# Substitutions in a minibinder against a putative gamma-glutamylcyclotransferase

The target, a putative gamma-glutamylcyclotransferase from Rheinheimera: MAEPTAPTHIFVYGLLTFPEIVSAITGQNFTMVPAVLTGYRRFGLSKSPLDTPVPVLLEDAGYRQTGQLLLDVDAASVAKLDFFEDLDSGHYVKTRVRVEAKGQWFQAFCYSAGPALQPYATGDWQPELVSAAAKADLINRLIPQMLVAIADPVT

The starting minibinder, 67 residues long: SRRELEQRLAKLKAQLGYVQDKKDYQLTLVRAASGDEDADGIEALAALFEGHIAKLRAQIADVERRL

A model of the two together, with the target as the first chain:
Amino acid sequence: MAEPTAPTHIFVYGLLTFPEIVSAITGQNFTMVPAVLTGYRRFGLSKSPLDTPVPVLLEDAGYRQTGQLLLDVDAASVAKLDFFEDLDSGHYVKTRVRVEAKGQWFQAFCYSAGPALQPYATGDWQPELVSAAAKADLINRLIPQMLVAIADPVT
Amino acid sequence: SRRELEQRLAKLKAQLGYVQDKKDYQLTLVRAASGDEDADGIEALAALFEGHIAKLRAQIADVERRL
Repeated sequence: MAEPTAPTHIFVYGLLTFPEIVSAITGQNFTMVPAVLTGYRRFGLSKSPLDTPVPVLLEDAGYRQTGQLLLDVDAASVAKLDFFEDLDSGHYVKTRVRVEAKGQWFQAFCYSAGPALQPYATGDWQPELVSAAAKADLINRLIPQMLVAIADPVT
Repeated sequence: SRRELEQRLAKLKAQLGYVQDKKDYQLTLVRAASGDEDADGIEALAALFEGHIAKLRAQIADVERRL
């Protein structure tokens, strides 16, 4: 067995705030707690904020961005989440952050906007506007396809 | 080895298929929400996916040259 990487915490602010989406990607249910990230702000990625399916996170000094903190995410689950966030394209980057949750500070990372996405950050993104049909298609068709596409042989 | 390259090629092609389908999914959502009136948003989203697609196609071409 490869030596496991220590579990990590992840600050999420978009599609990964839905527990059913995280569960579909990882096959697990992680503890999620309300959290605040200072110095970053969530934006939509299009001029139409009403049903934009992909948000981005950019530095914004002094801004307090609400979200969720995923606790104790194992390395295998992190790898699946990284692929879901298109990390290989460089459009999102993993950024180490400090997050406030339950009155204390946590070391975590988040998926923030890379240089290619930054010019397209605009408007607001509202997770409550993600339709049930959009979530179902993602969970039942696209995420299973992703998992097959990234699967490696297991010993 | 050749088998390892063939396995990697098959995997890259599956990933390309996924990224293409995810692009179509996301563009369909934007068009359903705002029609074609959000042309800049549609173009921005398409450009994100085309960058990833181009990277995968380059990786596929590289593996194919080695076979």

The binder meets the target with two helices joined by a loop. Helix 1 lies along a largely hydrophobic surface that includes target Phe83, Leu138, Leu142, Met146 and Ala149, and its far end reaches the target loop around Pro53. The binder's own loop touches target Ser46, while helix 2 runs past target Tyr120, Leu117 and His91 to an acidic stretch containing Asp86 and Asp88.

Every statement about binding here comes from a prediction, and the structures too are computed rather than measured. Each mutant is made from, and compared with, the parent sequence, meaning the best design so far.

## Leu48Gln

The Leu48Gln change seems to hurt predicted binding badly. In the parent sequence, Leu48 on helix 2 rests against target His91 and Leu117, and its backbone hydrogen-bonds to His91. The mutant cannot be placed reliably on the target, so its contacts are unknown, but a polar amide may be unwelcome on this partly hydrophobic patch.

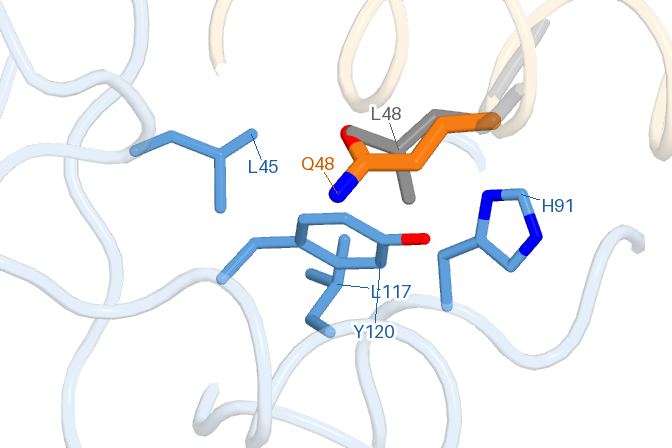
Leu48Gln overlaid on the parent's pose, with the old side chain gray, the new one orange, and target Leu45, His91, Leu117 and Tyr120 blue. The close-ups each come from a single predicted structure, whose polar contacts are dashed; the discussion ignores those that don't recur across predictions.

## Lys22His

Put simply, Lys22His is predicted to make this binder stick far less tightly. Lys22, on helix 1, forms a salt bridge with target Asp86 and a hydrogen bond to the backbone of target Phe84. The mutant's placement is uncertain. Histidine is shorter and mostly uncharged at neutral pH, so it probably cannot reproduce that pairing.

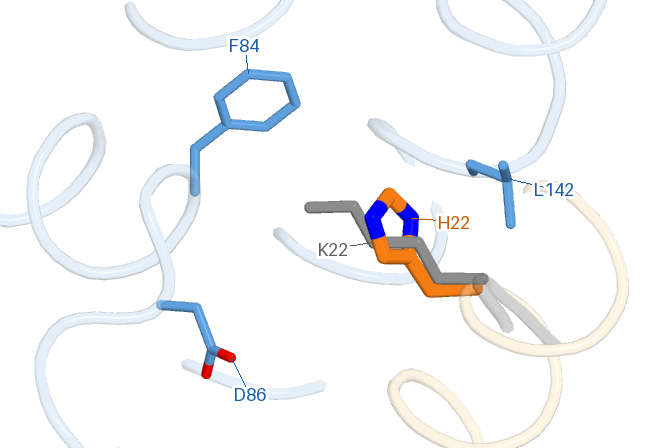
Lys22His beside target Phe84, Asp86 and Leu142.

## Tyr18Asn

Here Tyr18Asn sharply lowers predicted binding. Tyr18 sits midway along helix 1, nestled among target Phe83, Leu142, Gln145 and Met146. No dependable model of the complex emerges with asparagine, which is probably too small and polar to cover the surface beneath the ring.

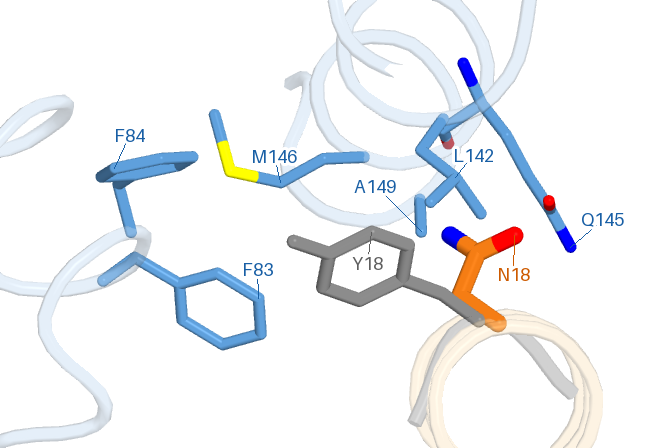
Tyr18Asn overlaid on the parent's pose, near target Phe83, Leu142, Gln145 and Met146.

## Tyr18Met

With Tyr18Met, the complex is expected to form less readily, though the loss is milder than with asparagine. The new contacts cannot be established. Methionine may preserve some of the hydrophobic bulk that suits target Phe83, Leu142 and Met146, while lacking tyrosine's broad, rigid face.

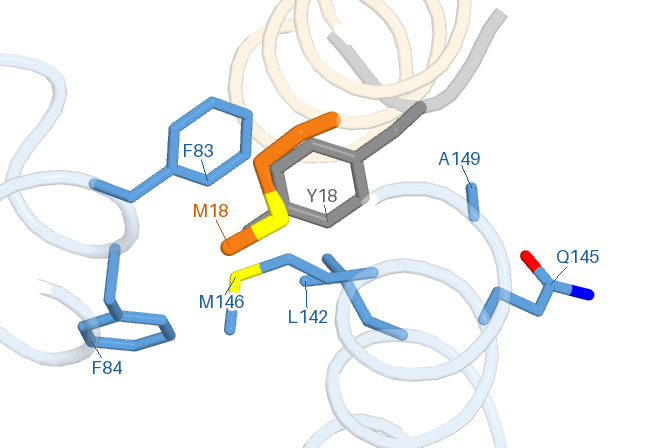
Tyr18Met among target Phe83, Leu142, Gln145 and Met146.

## Tyr18Gln

The Tyr18Gln substitution seems to do great harm to modelled binding, and leaves no trustworthy arrangement on the target. Glutamine is about as long as methionine yet fares worse, suggesting that the tyrosine's site beside target Phe83 and Met146 prefers a nonpolar occupant.

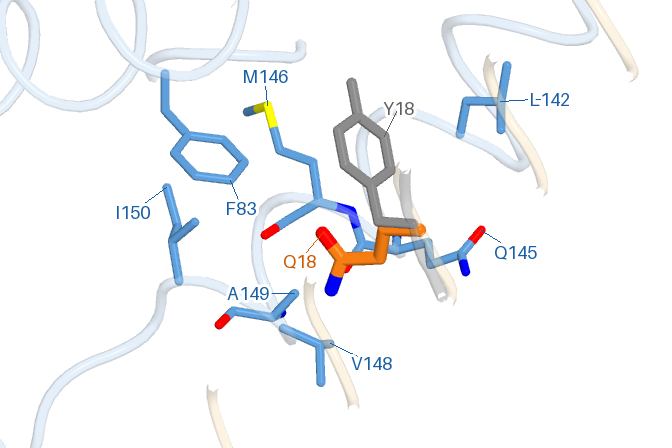
Tyr18Gln superimposed on the parent's pose, with target Phe83, Leu142, Met146 and Ala149.

## Tyr18Ser

Tyr18Ser makes the binder hold on much less tightly in the prediction, again without a well-defined complex. Serine keeps a hydroxyl but discards the ring that lies against target Phe83 and Leu142. Taken together, these replacements point to the aromatic surface as the useful feature, and Tyr18 stays.

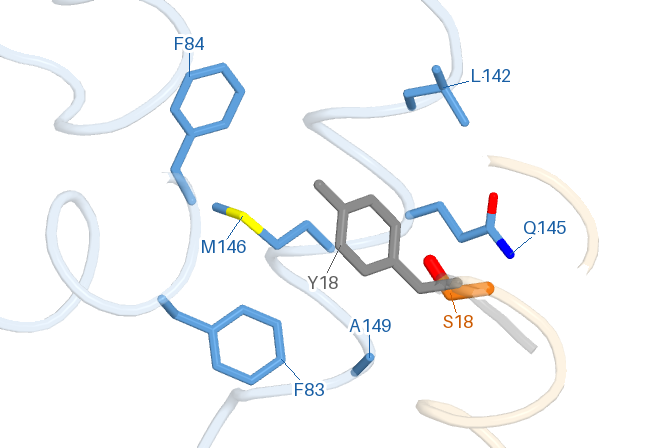
Tyr18Ser overlaid on the parent's pose, near target Phe83, Phe84, Leu142 and Met146.

## Val30Met

Here Val30Met greatly raises predicted binding. Valine, late in helix 1, only grazes target Pro53, whereas methionine lies against target Thr52, Pro53 and Val54. The longer, flexible side chain plausibly fills space that valine cannot reach.

Nearby contacts shift as well: binder Ala33 moves from target Asp51 to Pro53, and binder Gln26 leaves that proline. Val30Met is carried forward in the new parent sequence.

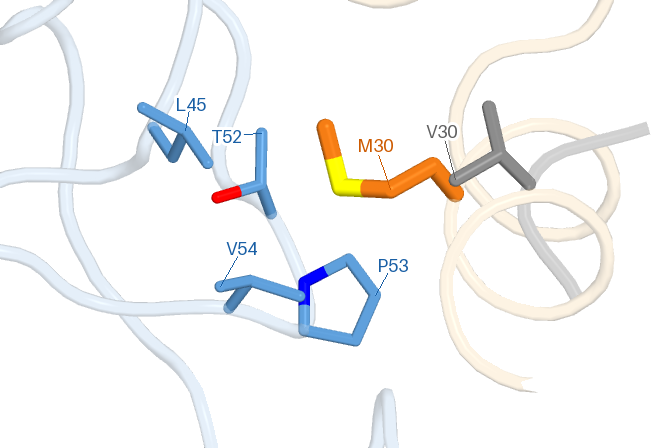
Val30Met with target Leu45, Thr52, Pro53 and Val54.

## Leu48Met

With Leu48Met, the modelled complex forms about as readily as before. Leucine touches target His91 in the current parent sequence, and methionine keeps that contact while adding target Tyr92. Another nonpolar side chain appears acceptable here, but its extra reach brings no clear benefit, so leucine stays.

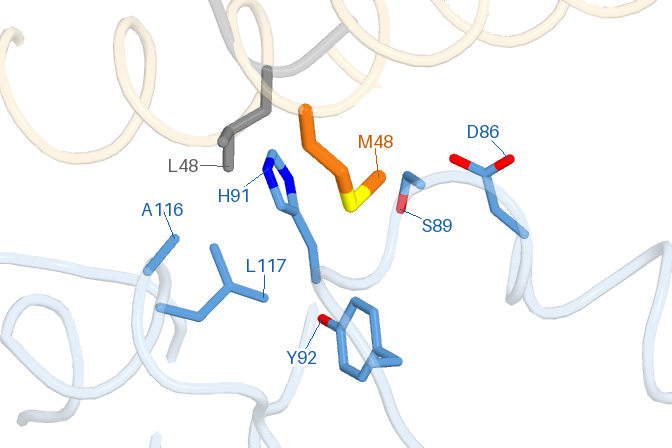
Leu48Met near target His91, Tyr92, Ala116 and Leu117.

## Asp21Thr

The Asp21Thr change seems to do little to predicted binding. Asp21, on helix 1, hydrogen-bonds to target Gln145, while threonine leans on target Leu142 instead. New nonpolar contact may offset the lost bond, or that bond may simply be worth little. The substitution is not kept.

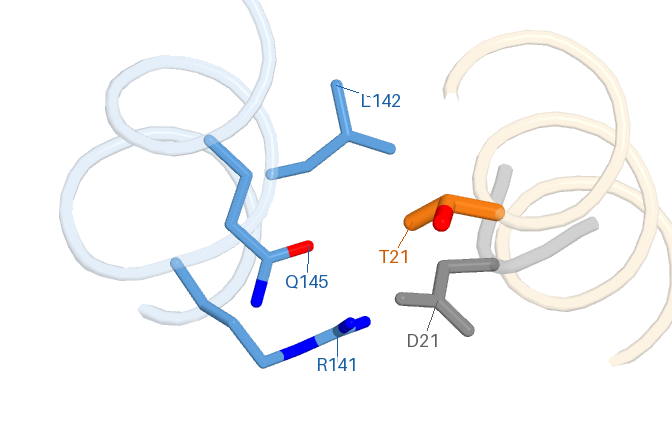
Asp21Thr beside target Arg141, Leu142 and Gln145.

## Gln15Lys

Put simply, Gln15Lys is predicted to leave the binder sticking much as before. Gln15, on helix 1, touches target Phe83 and Ala149 and hydrogen-bonds to the latter's backbone. Lysine keeps the Phe83 contact but exchanges Ala149 for a salt bridge with target Asp88. One polar interaction apparently stands in for another, and the parent sequence is unchanged.

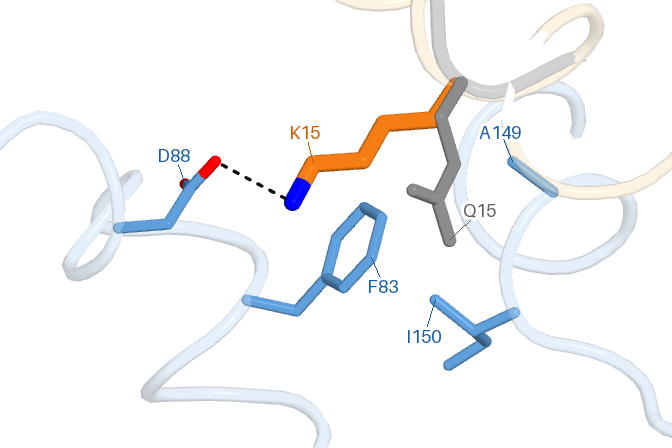
Gln15Lys with target Phe83, Asp88, Ala149 and Ile150.

## Leu48His

Here Leu48His lowers computed binding steeply. Leucine's contact with target His91 gives way to a complex too uncertain to interpret. Like glutamine, histidine brings polar atoms that may lose their surrounding water without finding suitable partners on the target.

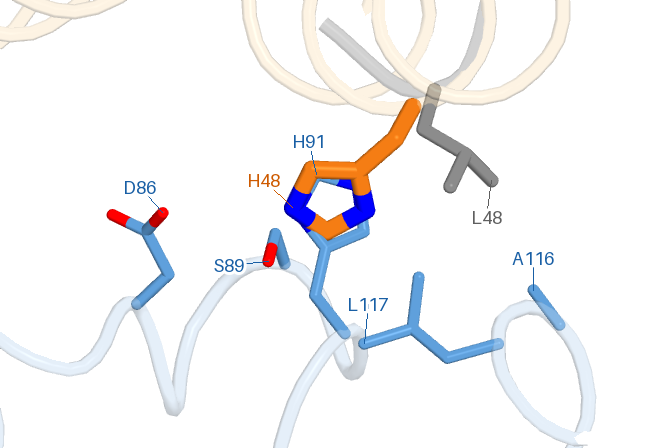
Leu48His superimposed on the parent's pose, near target Ser89, His91, Ala116 and Leu117.

## Leu48Ile

With Leu48Ile, the complex is expected to form about as readily. Isoleucine retains the contact with target His91 and adds target Leu117, while binder Asp38 loses its hold on target Ser48. The exact shape of a nonpolar side chain seems to matter little at this position, and leucine is retained.

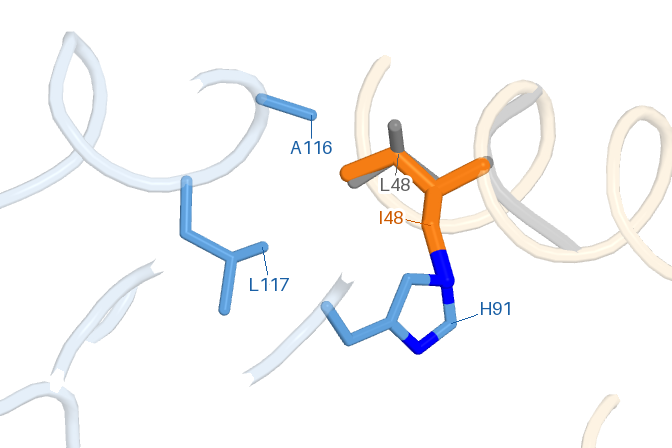
Leu48Ile beside target His91, Ala116 and Leu117.

## Gly41Ala

The Gly41Ala change seems to help predicted binding. Glycine, early in helix 2, scarcely reaches target Lys47, whereas alanine settles against target Tyr120. The added methyl offers hydrophobic contact, and alanine also favors a helix more than glycine does, so either effect could contribute.

Binder Met30 also shifts, gaining target Leu45 and Ser46 while losing Val54. Gly41Ala joins Val30Met in the parent sequence.

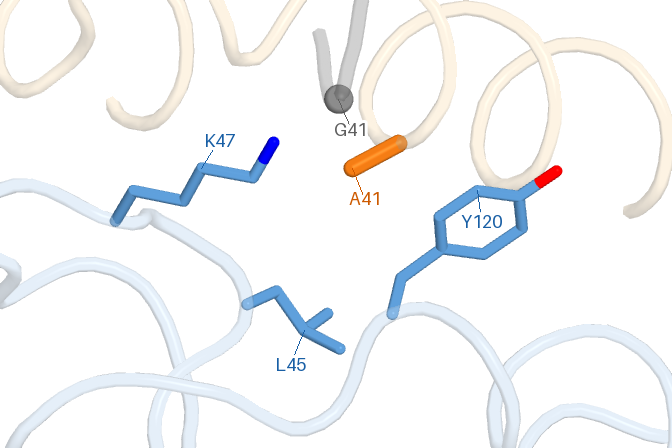
Gly41Ala with target Leu45, Lys47 and Tyr120.

## Ala14Arg

Ala14Arg leaves the binder's predicted grip about the same. Both residues touch target Ala149 from helix 1, and arginine adds a hydrogen bond to the backbone of target Val148. The cost of restraining a long, flexible side chain may cancel that gain. Alanine stays.

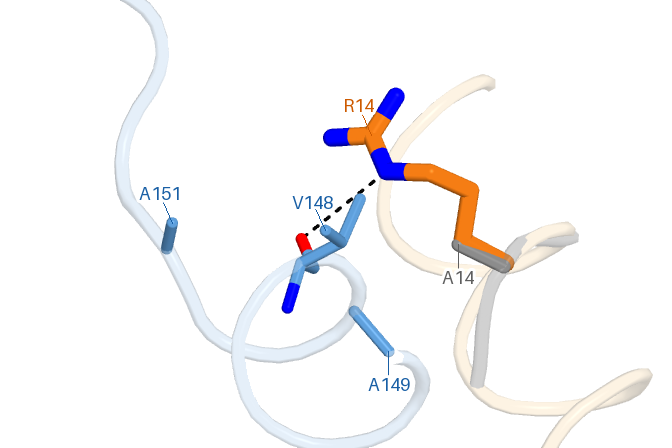
Ala14Arg near target Val148, Ala149 and Ala151.

## Leu48Gly

Here Leu48Gly keeps predicted binding roughly steady. In this parent sequence, leucine covers target Gly90, His91, Ala116 and Leu117, while glycine merely brushes target Ser89 and His91. Binder Leu45 takes up contacts with His91 and Leu117, perhaps compensating.

The mutant is not kept, but it suggests that glutamine and histidine suffer more from the polar groups they introduce than from the loss of leucine.

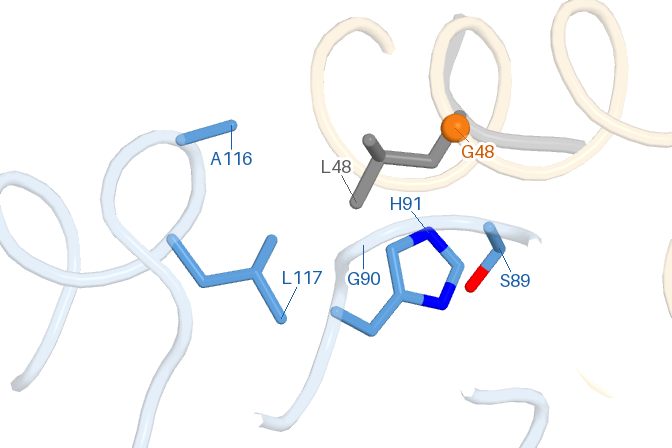
Leu48Gly with target Ser89, Gly90, His91, Ala116 and Leu117.

## Gln15Ile

With Gln15Ile, the complex is predicted to form far less readily, and its geometry is unresolved. Losing glutamine's hydrogen bond to target Ala149 is an incomplete explanation, since lysine gives it up too. Isoleucine offers no replacement polar interaction, however, and its branch near the backbone may fit poorly beside target Phe83.

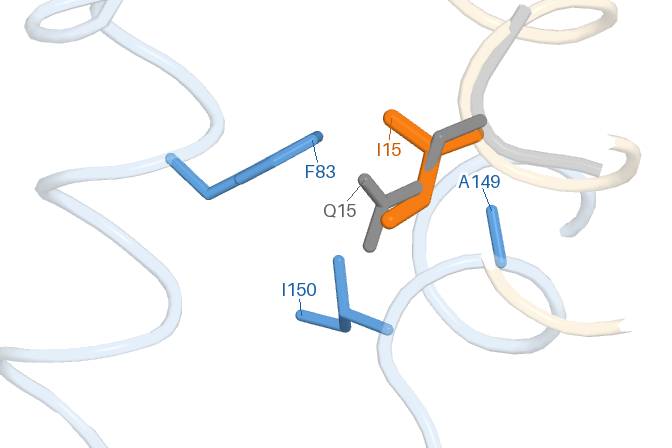
Gln15Ile overlaid on the parent's pose, near target Phe83, Ala149 and Ile150.

## Asp38Ile

The Asp38Ile change seems to make no real difference to computed binding. Asp38, in the binder's loop, hydrogen-bonds to target Ser46 and the backbone of target Lys47. Isoleucine gives up those bonds and rests against target Ser46 and Thr52. Packing may compensate for the polar contacts, but with no net gain, aspartate remains.

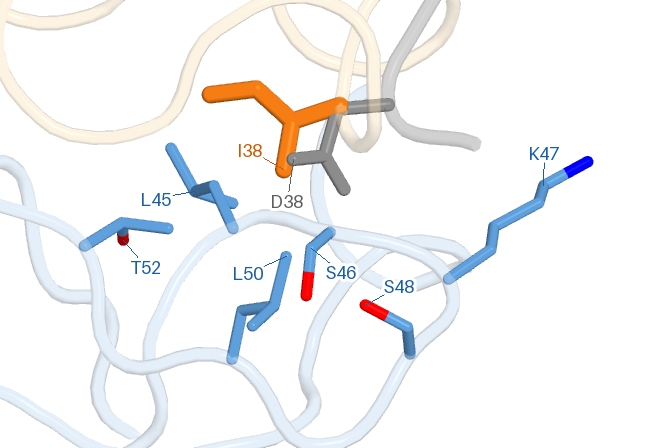
Asp38Ile beside target Ser46, Lys47, Ser48 and Thr52.

## Asp21Asn

Put simply, the Asp21Asn mutant is expected to stick about as tightly as the parent sequence. Asparagine preserves aspartate's hydrogen bond to target Gln145. Together with the threonine result, this suggests that binder position 21 does not need a negative charge. The substitution is not carried forward.

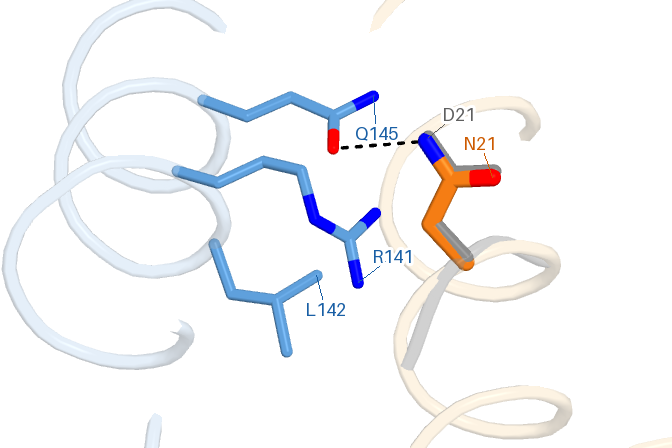
Asp21Asn with target Arg141, Leu142 and Gln145.

## Leu48Glu

Here Leu48Glu severely lowers predicted binding, and the mutant finds no convincing position on the target. In leucine's place, a carboxylate would face target Gly90, His91, Ala116 and Leu117, where shedding water is likely to be costly. That reading agrees with the other polar replacements.

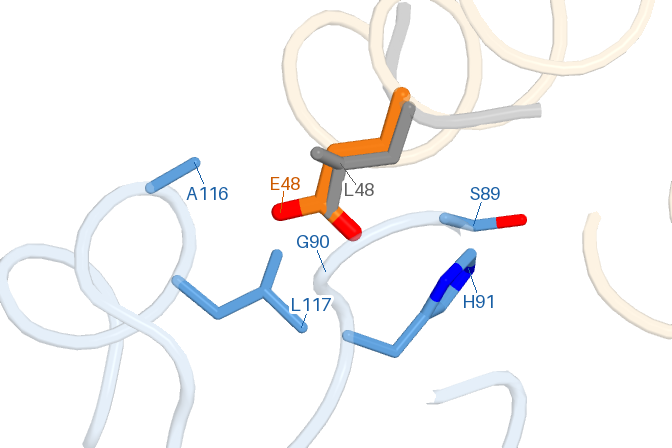
Leu48Glu superimposed on the parent's pose, near target Gly90, His91, Ala116 and Leu117.

## The final design: Val30Met/Gly41Ala

The best design overall carries Val30Met/Gly41Ala. It is predicted to bind far better than the starting sequence, and its interface is modelled with confidence.

Its sequence: SRRELEQRLAKLKAQLGYVQDKKDYQLTLMRAASGDEDADAIEALAALFEGHIAKLRAQIADVERRL

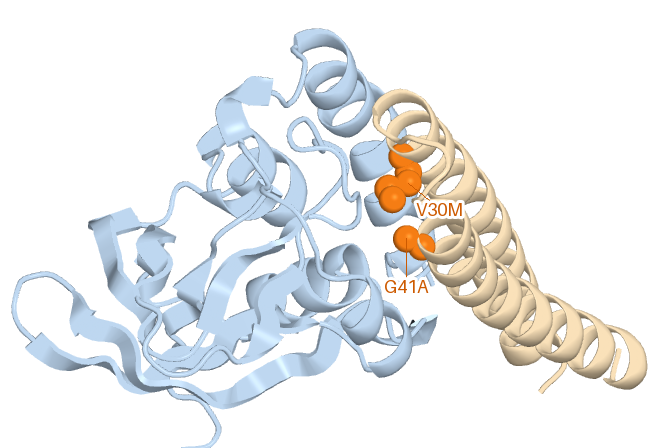
The whole final complex, with the target pale blue, the binder pale orange, and the Val30Met/Gly41Ala side chains as orange spheres.

## What this target wants from a binder

On helix 1, the predictions favor tyrosine at position 18 against target Phe83, Leu142 and Met146, lysine at 22 beside target Asp86, and the long nonpolar reach of methionine at 30 toward target Pro53. Binder position 15 suits a flexible side chain with a polar tip, either glutamine or lysine. Binder Tyr25 also lies against target Leu138 and Leu142, though no mutant tests its importance.

On helix 2, they favor alanine over glycine at position 41, facing target Tyr120. Binder position 48 accepts leucine, methionine, isoleucine or even glycine. Elsewhere on the binder, positions 14, 21 and 38 tolerate the replacements tried, so a new contact alone is no promise of better predicted binding.

The choices to avoid, according to the predictions, are polar or charged side chains at binder position 48, smaller nonaromatic ones at 18 (especially polar ones), histidine at 22 and isoleucine at 15.